The target was a DUF123 domain-containing protein.

Target sequence: MKGIYILVVNLQNDSKIRIGSMGIIPFRKGTYAYVGSAMGGLEARIRRHLRTRKKLHWHIDYLLKRAVVMKVLVKGTSSKSEECRTAGLLQSFGAAAVEDFGSSDCKCASHLFYFNSIPELQISNFTKHENPACMQ

Starting minibinder sequence: QIETASELLDKMYEIADERAKKKLRERGIDPEEYYRKHGNPSEESDELFALEFQVDPFQEKVDNGELTIEELKELLKEIQ

The predicted pose of the binder on its target:
């Protein structure tokens, strides 16, 4: 299945984290939402994000060494443009963008958003993804 | 010498990483520049890291007892 996903992650303590070639970035403790697309397959992509032992490739990989995935939301679509639309929607909920995080060939300023508190994200057409590794 | 599953998987990931970096260099792209500009997964990055993603299931299978050390060694030979 192709589509868009949101990783809702929690950083337990204020942290300075090396994010690949971006260098050391300060992060406030709290809840973050990461928006991504998997036009090659949602299941495989999400499973990789949740894997603890892996090569660090993307900005999100470095954050996930320090943060815990609380839940994953998915939306089936063949339209990659929905990735940036979803990022804009999260910003409209009052989330603060983590500048340049996940910068790519899209026009979004960021793929990572900070919430002061744990949000109840109910986004139209997104459903919770159940991952057995997360349930252990 | 007894190699652990962790050590064998690390070798597989290293091979996959070097293969992707070689592809980038062949295209005239500095791998570090690519990471900075493409800090997010994409269809292009999925193709570049296709071998790495073939290795990903091996860790889960080892954790579940579905793959032995000997089988993992044979898989390592296949990707070299």
């Amino acid at each position: 299945m192709k589509g868009i996903y949101i990783l809702v992650v929690n950083l337990q303590n204020d942290s300075k984290i090396r994010i690949g070639s971006m260098g050391i970035i300060p992060f406030r403790k709290g809840t973050y939402a990461y928006v991504g697309s998997a036009m090659g397959g949602l299941e495989a992509r999400i499973r990789r994000h949740l894997r603890t032992r892996k090569k660090l490739h993307w900005h999100i990989d470095y954050l996930l060494k320090r943060a815990v995935v609380m839940k994953v939301l998915v939306k089936g679509t063949s339209s990659k443009s929905e990735e940036c639309r979803t990022a804009g929607l999260l910003q409209s909920f009052g989330a603060a963008a983590v500048e340049d995080f996940g910068s790519s060939d899209c026009k979004c300023a960021s793929h990572l958003f900070y919430f002061n508190s744990i949000p109840e994200l109910q986004i139209s057409n997104f459903t919770k993804h159940e991952n057995p590794a997360c349930m252990q | 010498q007894i190699e652990t599953a962790s050590e064998l998987l690390d070798k597989m990931y290293e091979i996959a990483d070097e293969r992707a970096k070689k592809k980038l260099r062949e295209r005239g792209i500095d791998p570090e520049e690519y990471y900075r500009k493409h800090g997010n997964p994409s269809e292009e990055s999925d193709e570049l890291f296709a071998l790495e993603f073939q290795v990903d299931p091996f860790q889960e299978k080892v954790d579940n007892g579905e793959l032995t050390i000997e089988e993992l060694k044979e898989l390592l030979k296949e990707i070299q």

All structures and outcomes described here were computed, and none was measured by experiment.

## Mutant 1: E43L

The binder substitution E43L, in helix 3, was strongly disfavored by the calculation. The glutamate had rested against target M39, but with leucine the binder could not be placed reliably on the target. Leucine might seem a natural partner for methionine, so the result suggested that this site needed a polar or acidic group. The starting design remained the reference.

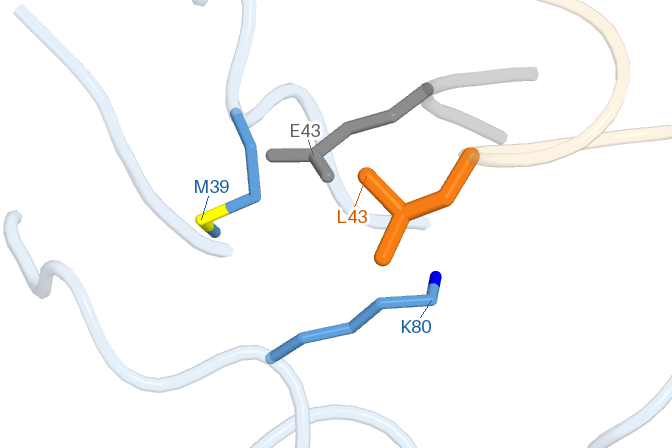
E43L laid onto the starting pose near target M39 and K80, with the old side chain gray, the new one orange and target residues blue. Throughout, dashed lines are the polar contacts of just the one model drawn; the text follows the consensus of the predictions, so the two can differ.

## Mutant 2: E52L

With E52L, further along helix 3, the modelled interface deteriorated sharply. Binder E52 had lain against target K55 and H57 and hydrogen-bonded to the histidine, whereas the mutant yielded no dependable complex. A hydrocarbon side chain probably suited this basic, polar patch less well than a carboxylate did. Glutamate was retained.

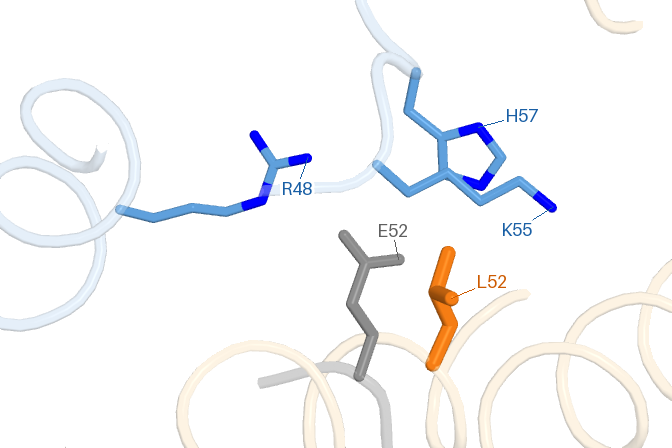
Binder E52L with target R48, K55 and H57.

## Mutant 3: G39P and N40Q

The calculation favored G39P and N40Q, made together in the binder loop before helix 3. Proline kept the glycine's backbone hydrogen bond to target H59 and added packing against target H59, G102, S103 and S104. Glutamine preserved the asparagine's hydrogen bonds to target E83 and H111 but lost the one to target Y34.

Elsewhere, binder S6, L9 and D10 engaged target R53, while the salt bridge from binder D17 to target K55, the hydrogen bond from binder E52 to target H57 and the contact of binder F53 with target W58 disappeared. A stiffer, better-packed loop may have helped, but neither substitution could be credited alone. The double mutant became the reference.

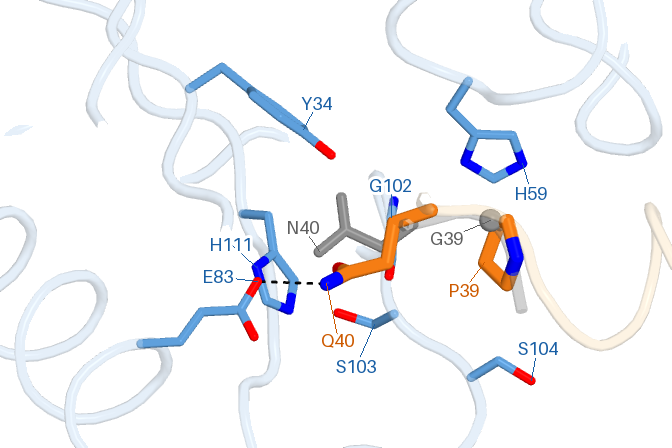
Binder G39P and N40Q with target Y34, H59, E83, G102, S103, S104 and H111.

## Mutant 4: D46S and Q59Y

Pairing D46S with Q59Y in helix 3 was heavily disfavored, and neither was kept. In the reference, binder D46 formed a salt bridge with target R45, and binder Q59 touched target R51 and R53, hydrogen-bonding to the latter. No trustworthy arrangement emerged for the mutant. The lost charge, the added aromatic bulk or both could have been responsible.

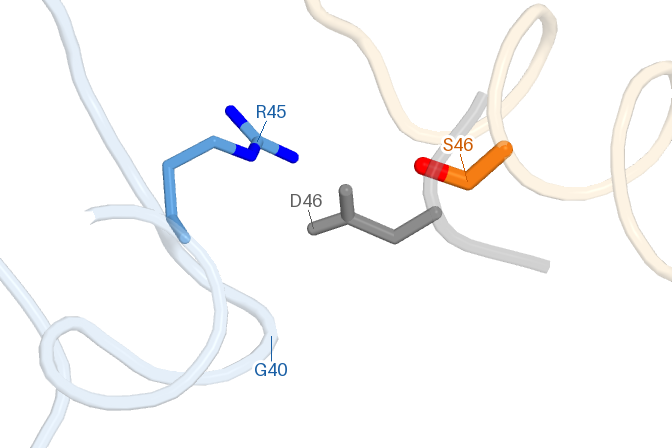
Binder D46S with target G40 and R45.

## Mutant 5: E14Y

E14Y, in helix 1, left the modelled interface about as good as before and was not adopted. The glutamate's salt bridge to target K55 vanished, and tyrosine found no lasting partner. Binder Q40 gained a hydrogen bond and packing with target Y34, while binder L9 lost touch with target R53. The salt bridge appeared dispensable, or its loss was offset.

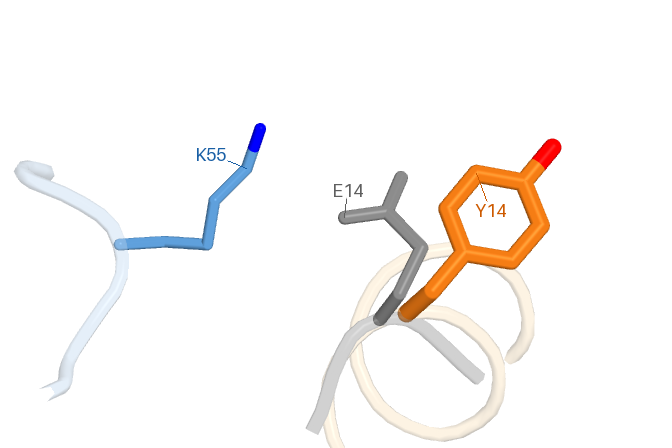
Binder E14Y with target K55.

## Mutant 6: D17Y

The calculation was indifferent to D17Y, a turn further along helix 1. Aspartate had touched target K55, and the larger tyrosine reached target H57 as well. Binder Q40 gained contacts with target Y34 and V35, but binder S42 lost its backbone hydrogen bond to target R45, and binder S45 left target W58. The gains and losses may have cancelled, and the reference stood.

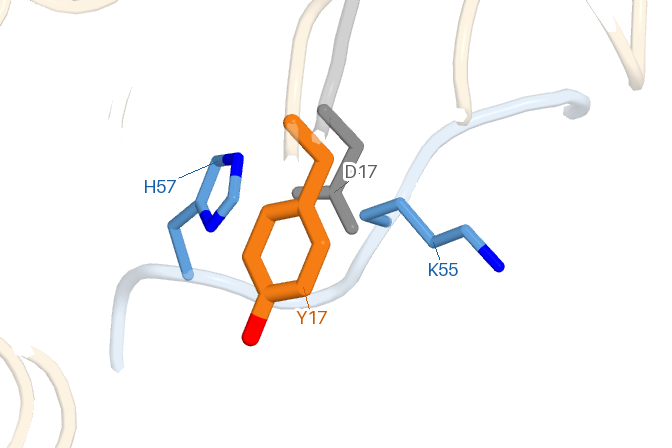
Binder D17Y with target K55 and H57.

## Mutant 7: D56E

The modelled interface improved with D56E in helix 3. Aspartate had lain against target R47 and R51 but formed a salt bridge only with R51. Glutamate paired with both arginines, plausibly because its extra methylene gave the carboxylate more reach. Binder E60 gave up its own salt bridge to target R47, and binder Q40 gained a hydrogen bond to target Y34. D56E was carried into the reference.

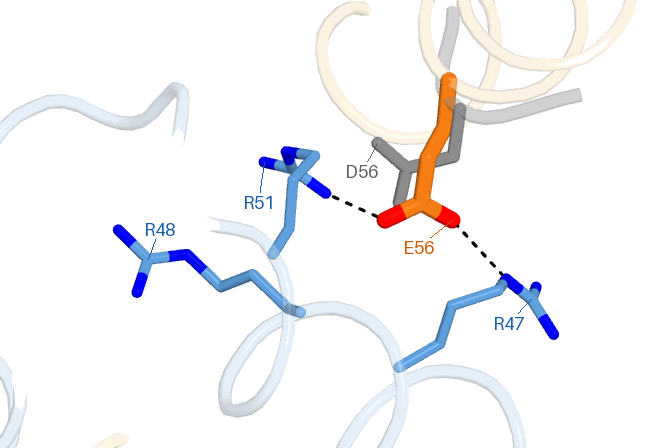
Binder D56E with target R47, R48 and R51.

## Mutant 8: K21E

K21E, in helix 1, was disfavored and set aside. Lysine had made no consistent target contact, whereas glutamate formed a salt bridge with target K55, and binder D46 gained a hydrogen bond to the backbone of target G40. However, binder S6 and L9 lost their hold on target R53. The new charge pair may have come at the expense of anchoring earlier in the same helix.

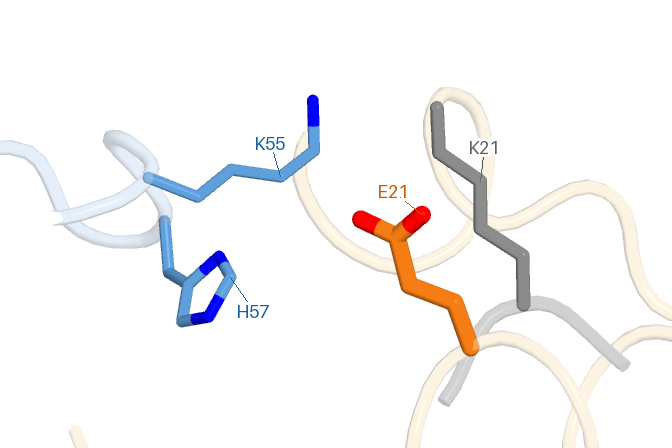
Binder K21E with target K55 and H57.

## Mutant 9: Y35F

Y35F, in helix 2, improved the modelled interface greatly and joined the reference. Tyrosine had touched only target H57, while phenylalanine packed against both H57 and W58. Binder P39 also showed added contact with target S103. Removing the hydroxyl probably let the ring settle against the tryptophan without the cost of burying a polar group.

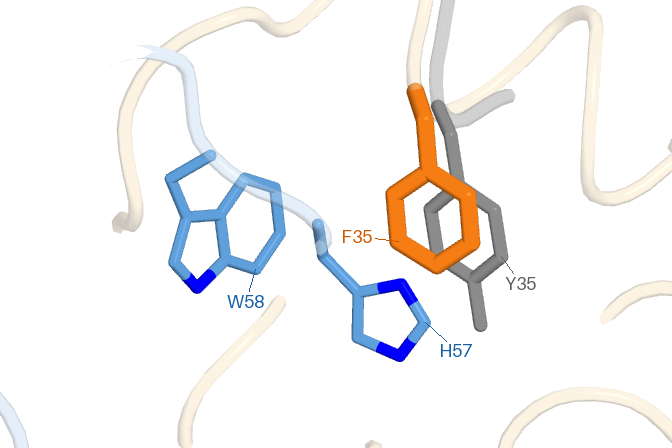
Binder Y35F with target H57 and W58.

## Mutant 10: P39F

The loop substitution P39F caused a large deterioration in the modelled interface, so proline stayed. Phenylalanine kept the backbone hydrogen bond to target H59 and added one to target S104, but no longer packed against target S103. Binder Y34 lost target W58, binder R36 lost target S21, and binder Q40 lost its hydrogen bond to target Y34. A bulky ring without proline's backbone restraint may have unsettled the loop and the adjoining helix.

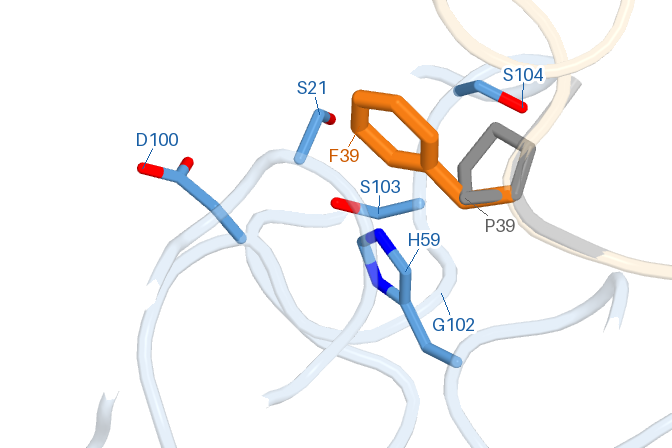
Binder P39F with target S21, H59, D100, G102, S103 and S104.

## Mutant 11: F53P

F53P, in helix 3, was neither favored nor disfavored, and the reference kept phenylalanine. The ring had rested on target A44 and R48, while proline made no persistent contact. That packing apparently mattered little. The contacts did not explain why proline, which usually disrupts helices, was tolerated.

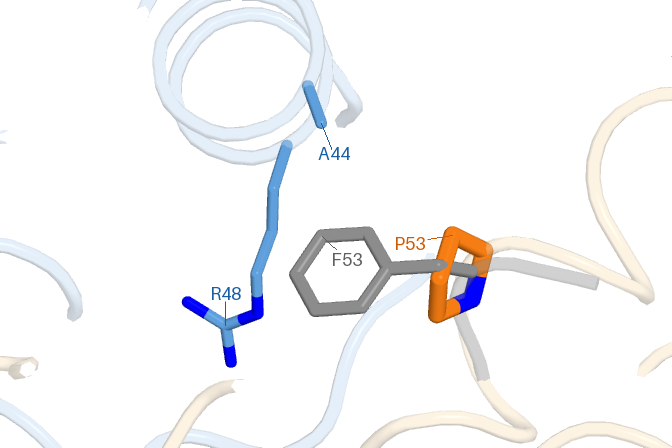
Binder F53P with target A44 and R48.

## Mutant 12: K23I

No appreciable change in the calculation followed K23I in helix 1. Neither lysine nor isoleucine engaged the target steadily, which probably explained why exchanging a charge for a hydrophobic group had so little effect. The substitution was not carried forward.

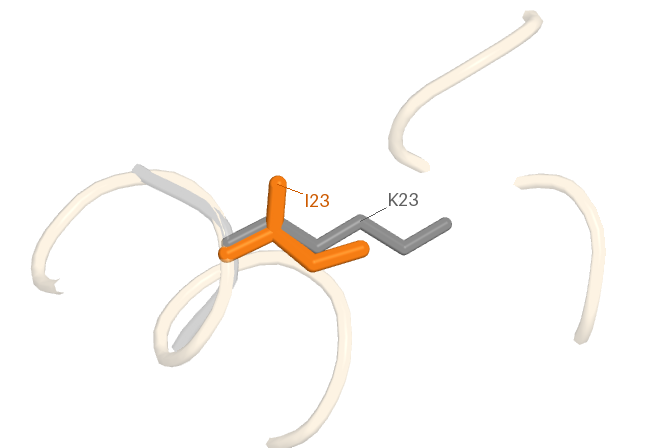
Binder K23I, with no target residue close enough to draw.

## Mutant 13: Y13L and K21E

Combining Y13L and K21E in helix 1 was strongly disfavored, and the reference was unchanged. Binder Y13 had spanned target R51 and R53, but leucine reached only R51. Binder E21 formed a salt bridge with target K55, where lysine had merely grazed target H57. Meanwhile, binder E14 lost its bridge to target K55, and binder S6 and L9 lost contacts with target R53. The losses at target R53 echoed those of K21E alone on an earlier reference, so the penalty could not be assigned simply to Y13L.

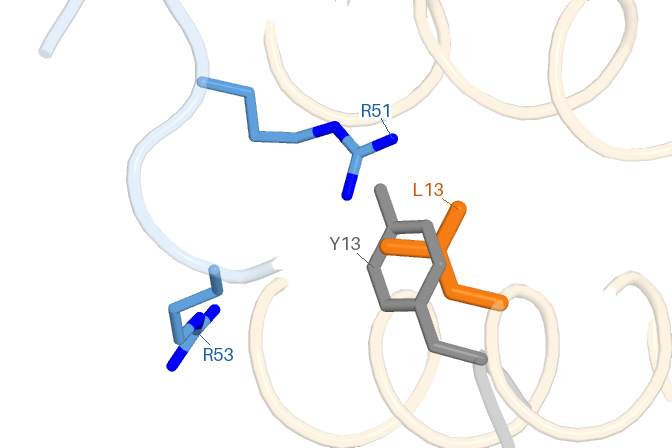
Binder Y13L with target R51 and R53.

## Mutant 14: L48I

The modelled interface held level with L48I in helix 3. Neither isomer had a stable contact with the target, so moving the branch point of the side chain presumably had little to disturb. Leucine remained in the reference.

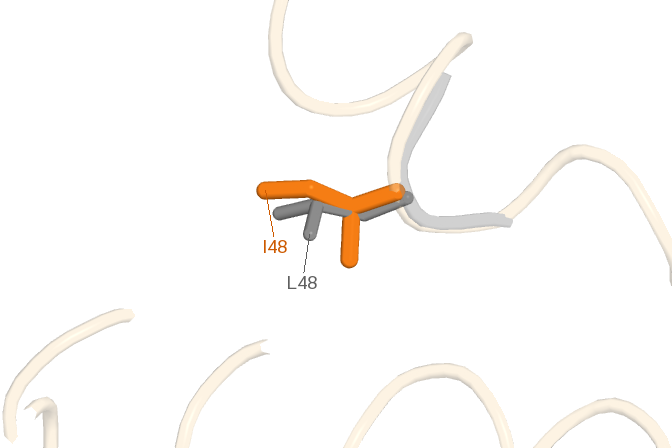
Binder L48I, with no target residue near enough to show.

## Mutant 15: D46E

With D46E in helix 3, the modelled interface deteriorated severely, and aspartate was kept. Glutamate preserved the salt bridge to target R45 and even added packing against it. Yet binder S42 lost its backbone hydrogen bond to that arginine, and binder Y34 lost contact with target W58. The longer acid may have displaced the arginine or the neighbouring binder loop, which suggested that charge alone was insufficient here.

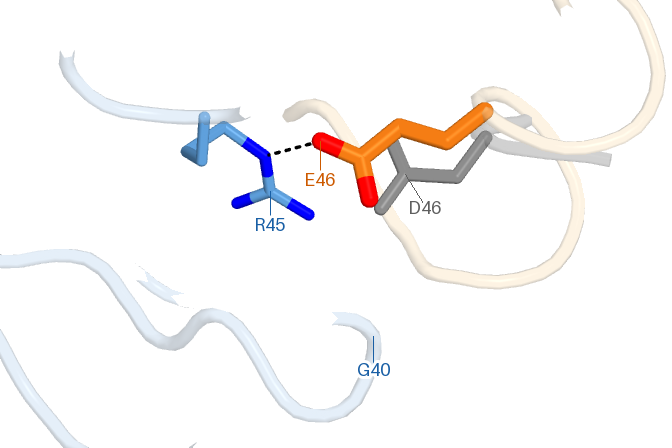
Binder D46E with target G40 and R45.

## Mutant 16: E43D

E43D, in helix 3, came out about even with the reference and was not taken up. Aspartate retained the contact with target M39 and added hydrogen bonds to the backbone of target M39 and G40, plus a salt bridge to target R45. Binder Q40 lost its hydrogen bond to the backbone of target V35. The added contacts brought no net benefit, but comparison with E43L suggested that a carboxylate mattered more than side-chain length.

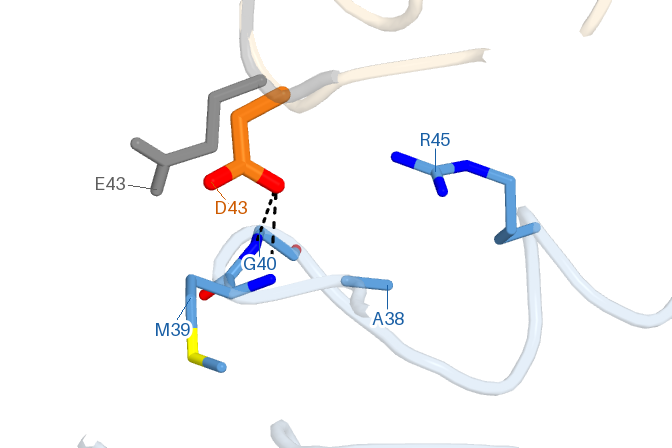
Binder E43D with target A38, M39, G40 and R45.

## Mutant 17: Y13L and L48I

The calculation disfavored Y13L in helix 1 combined with L48I in helix 3, and both were dropped. This time binder L13 kept target R53 and lost target R51, while binder I48 again had no steady partner. Binder Q59 gained a hydrogen bond to target R53, but binder E52 and E56 lost packing against target R51 and R47, respectively. Since L48I alone had been neutral, Y13L was the likely cause. In neither mutant containing it did leucine span both arginines as the flat tyrosine ring had.

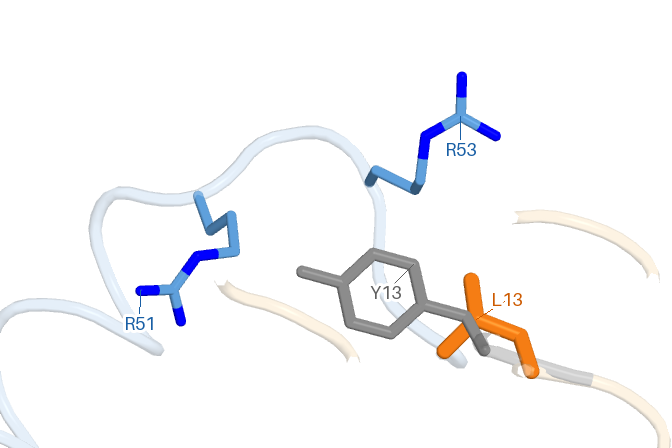
Binder Y13L beside target R51 and R53.

## The final design and what the predictions favored

The best design overall was mutant 9, which carried G39P, N40Q, D56E and Y35F. The calculation favored it over the starting design by a wide margin, and its interface was predicted with confidence.

Final sequence: QIETASELLDKMYEIADERAKKKLRERGIDPEEYFRKHPQPSEESDELFALEFQVEPFQEKVDNGELTIEELKELLKEIQ

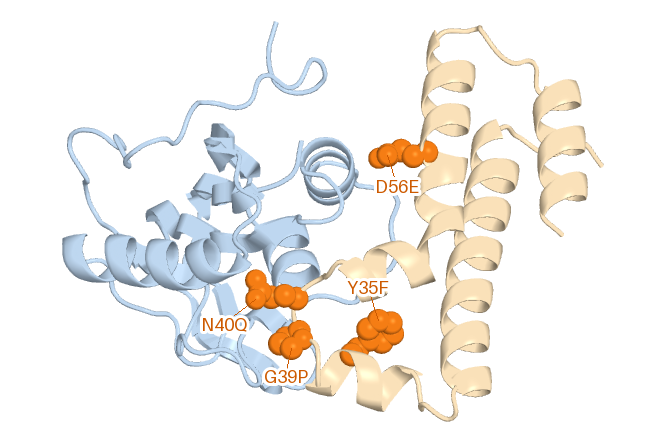
The whole final complex, with the target pale blue, the binder pale orange and the side chains that differ from the start as orange spheres.

The predictions favored a nonpolar aromatic ring at binder position 35, against target H57 and W58. Binder Y34, P41, S45 and F49 also gathered around that tryptophan. In the binder loop, P39 and Q40 were favored as a pair, with the compact proline against target H59 and G102 to S104, and the glutamine hydrogen-bonding to target Y34, V35, E83 and H111.

Along the target's basic surface, the calculation preferred acids of suitable length on binder helix 3: aspartate at 46 for target R45, glutamate at 56 near target R47 and R51, and either acid at 43. Binder E52 ended up paired with target R48 and R51. On helix 1, the preference appeared to be for tyrosine at 13, lying across target R51 and R53, with binder S6, L9 and D10 also holding target R53.

The substitutions tried at binder positions 14, 17, 23, 48 and 53 made little difference on their own. The predictions argued against leucine at binder 43, 52 and probably 13, phenylalanine at 39, glutamate at 21 or 46, and D46S combined with Q59Y. A new salt bridge did not by itself predict a better design, particularly when contacts with target R53 were lost along the way.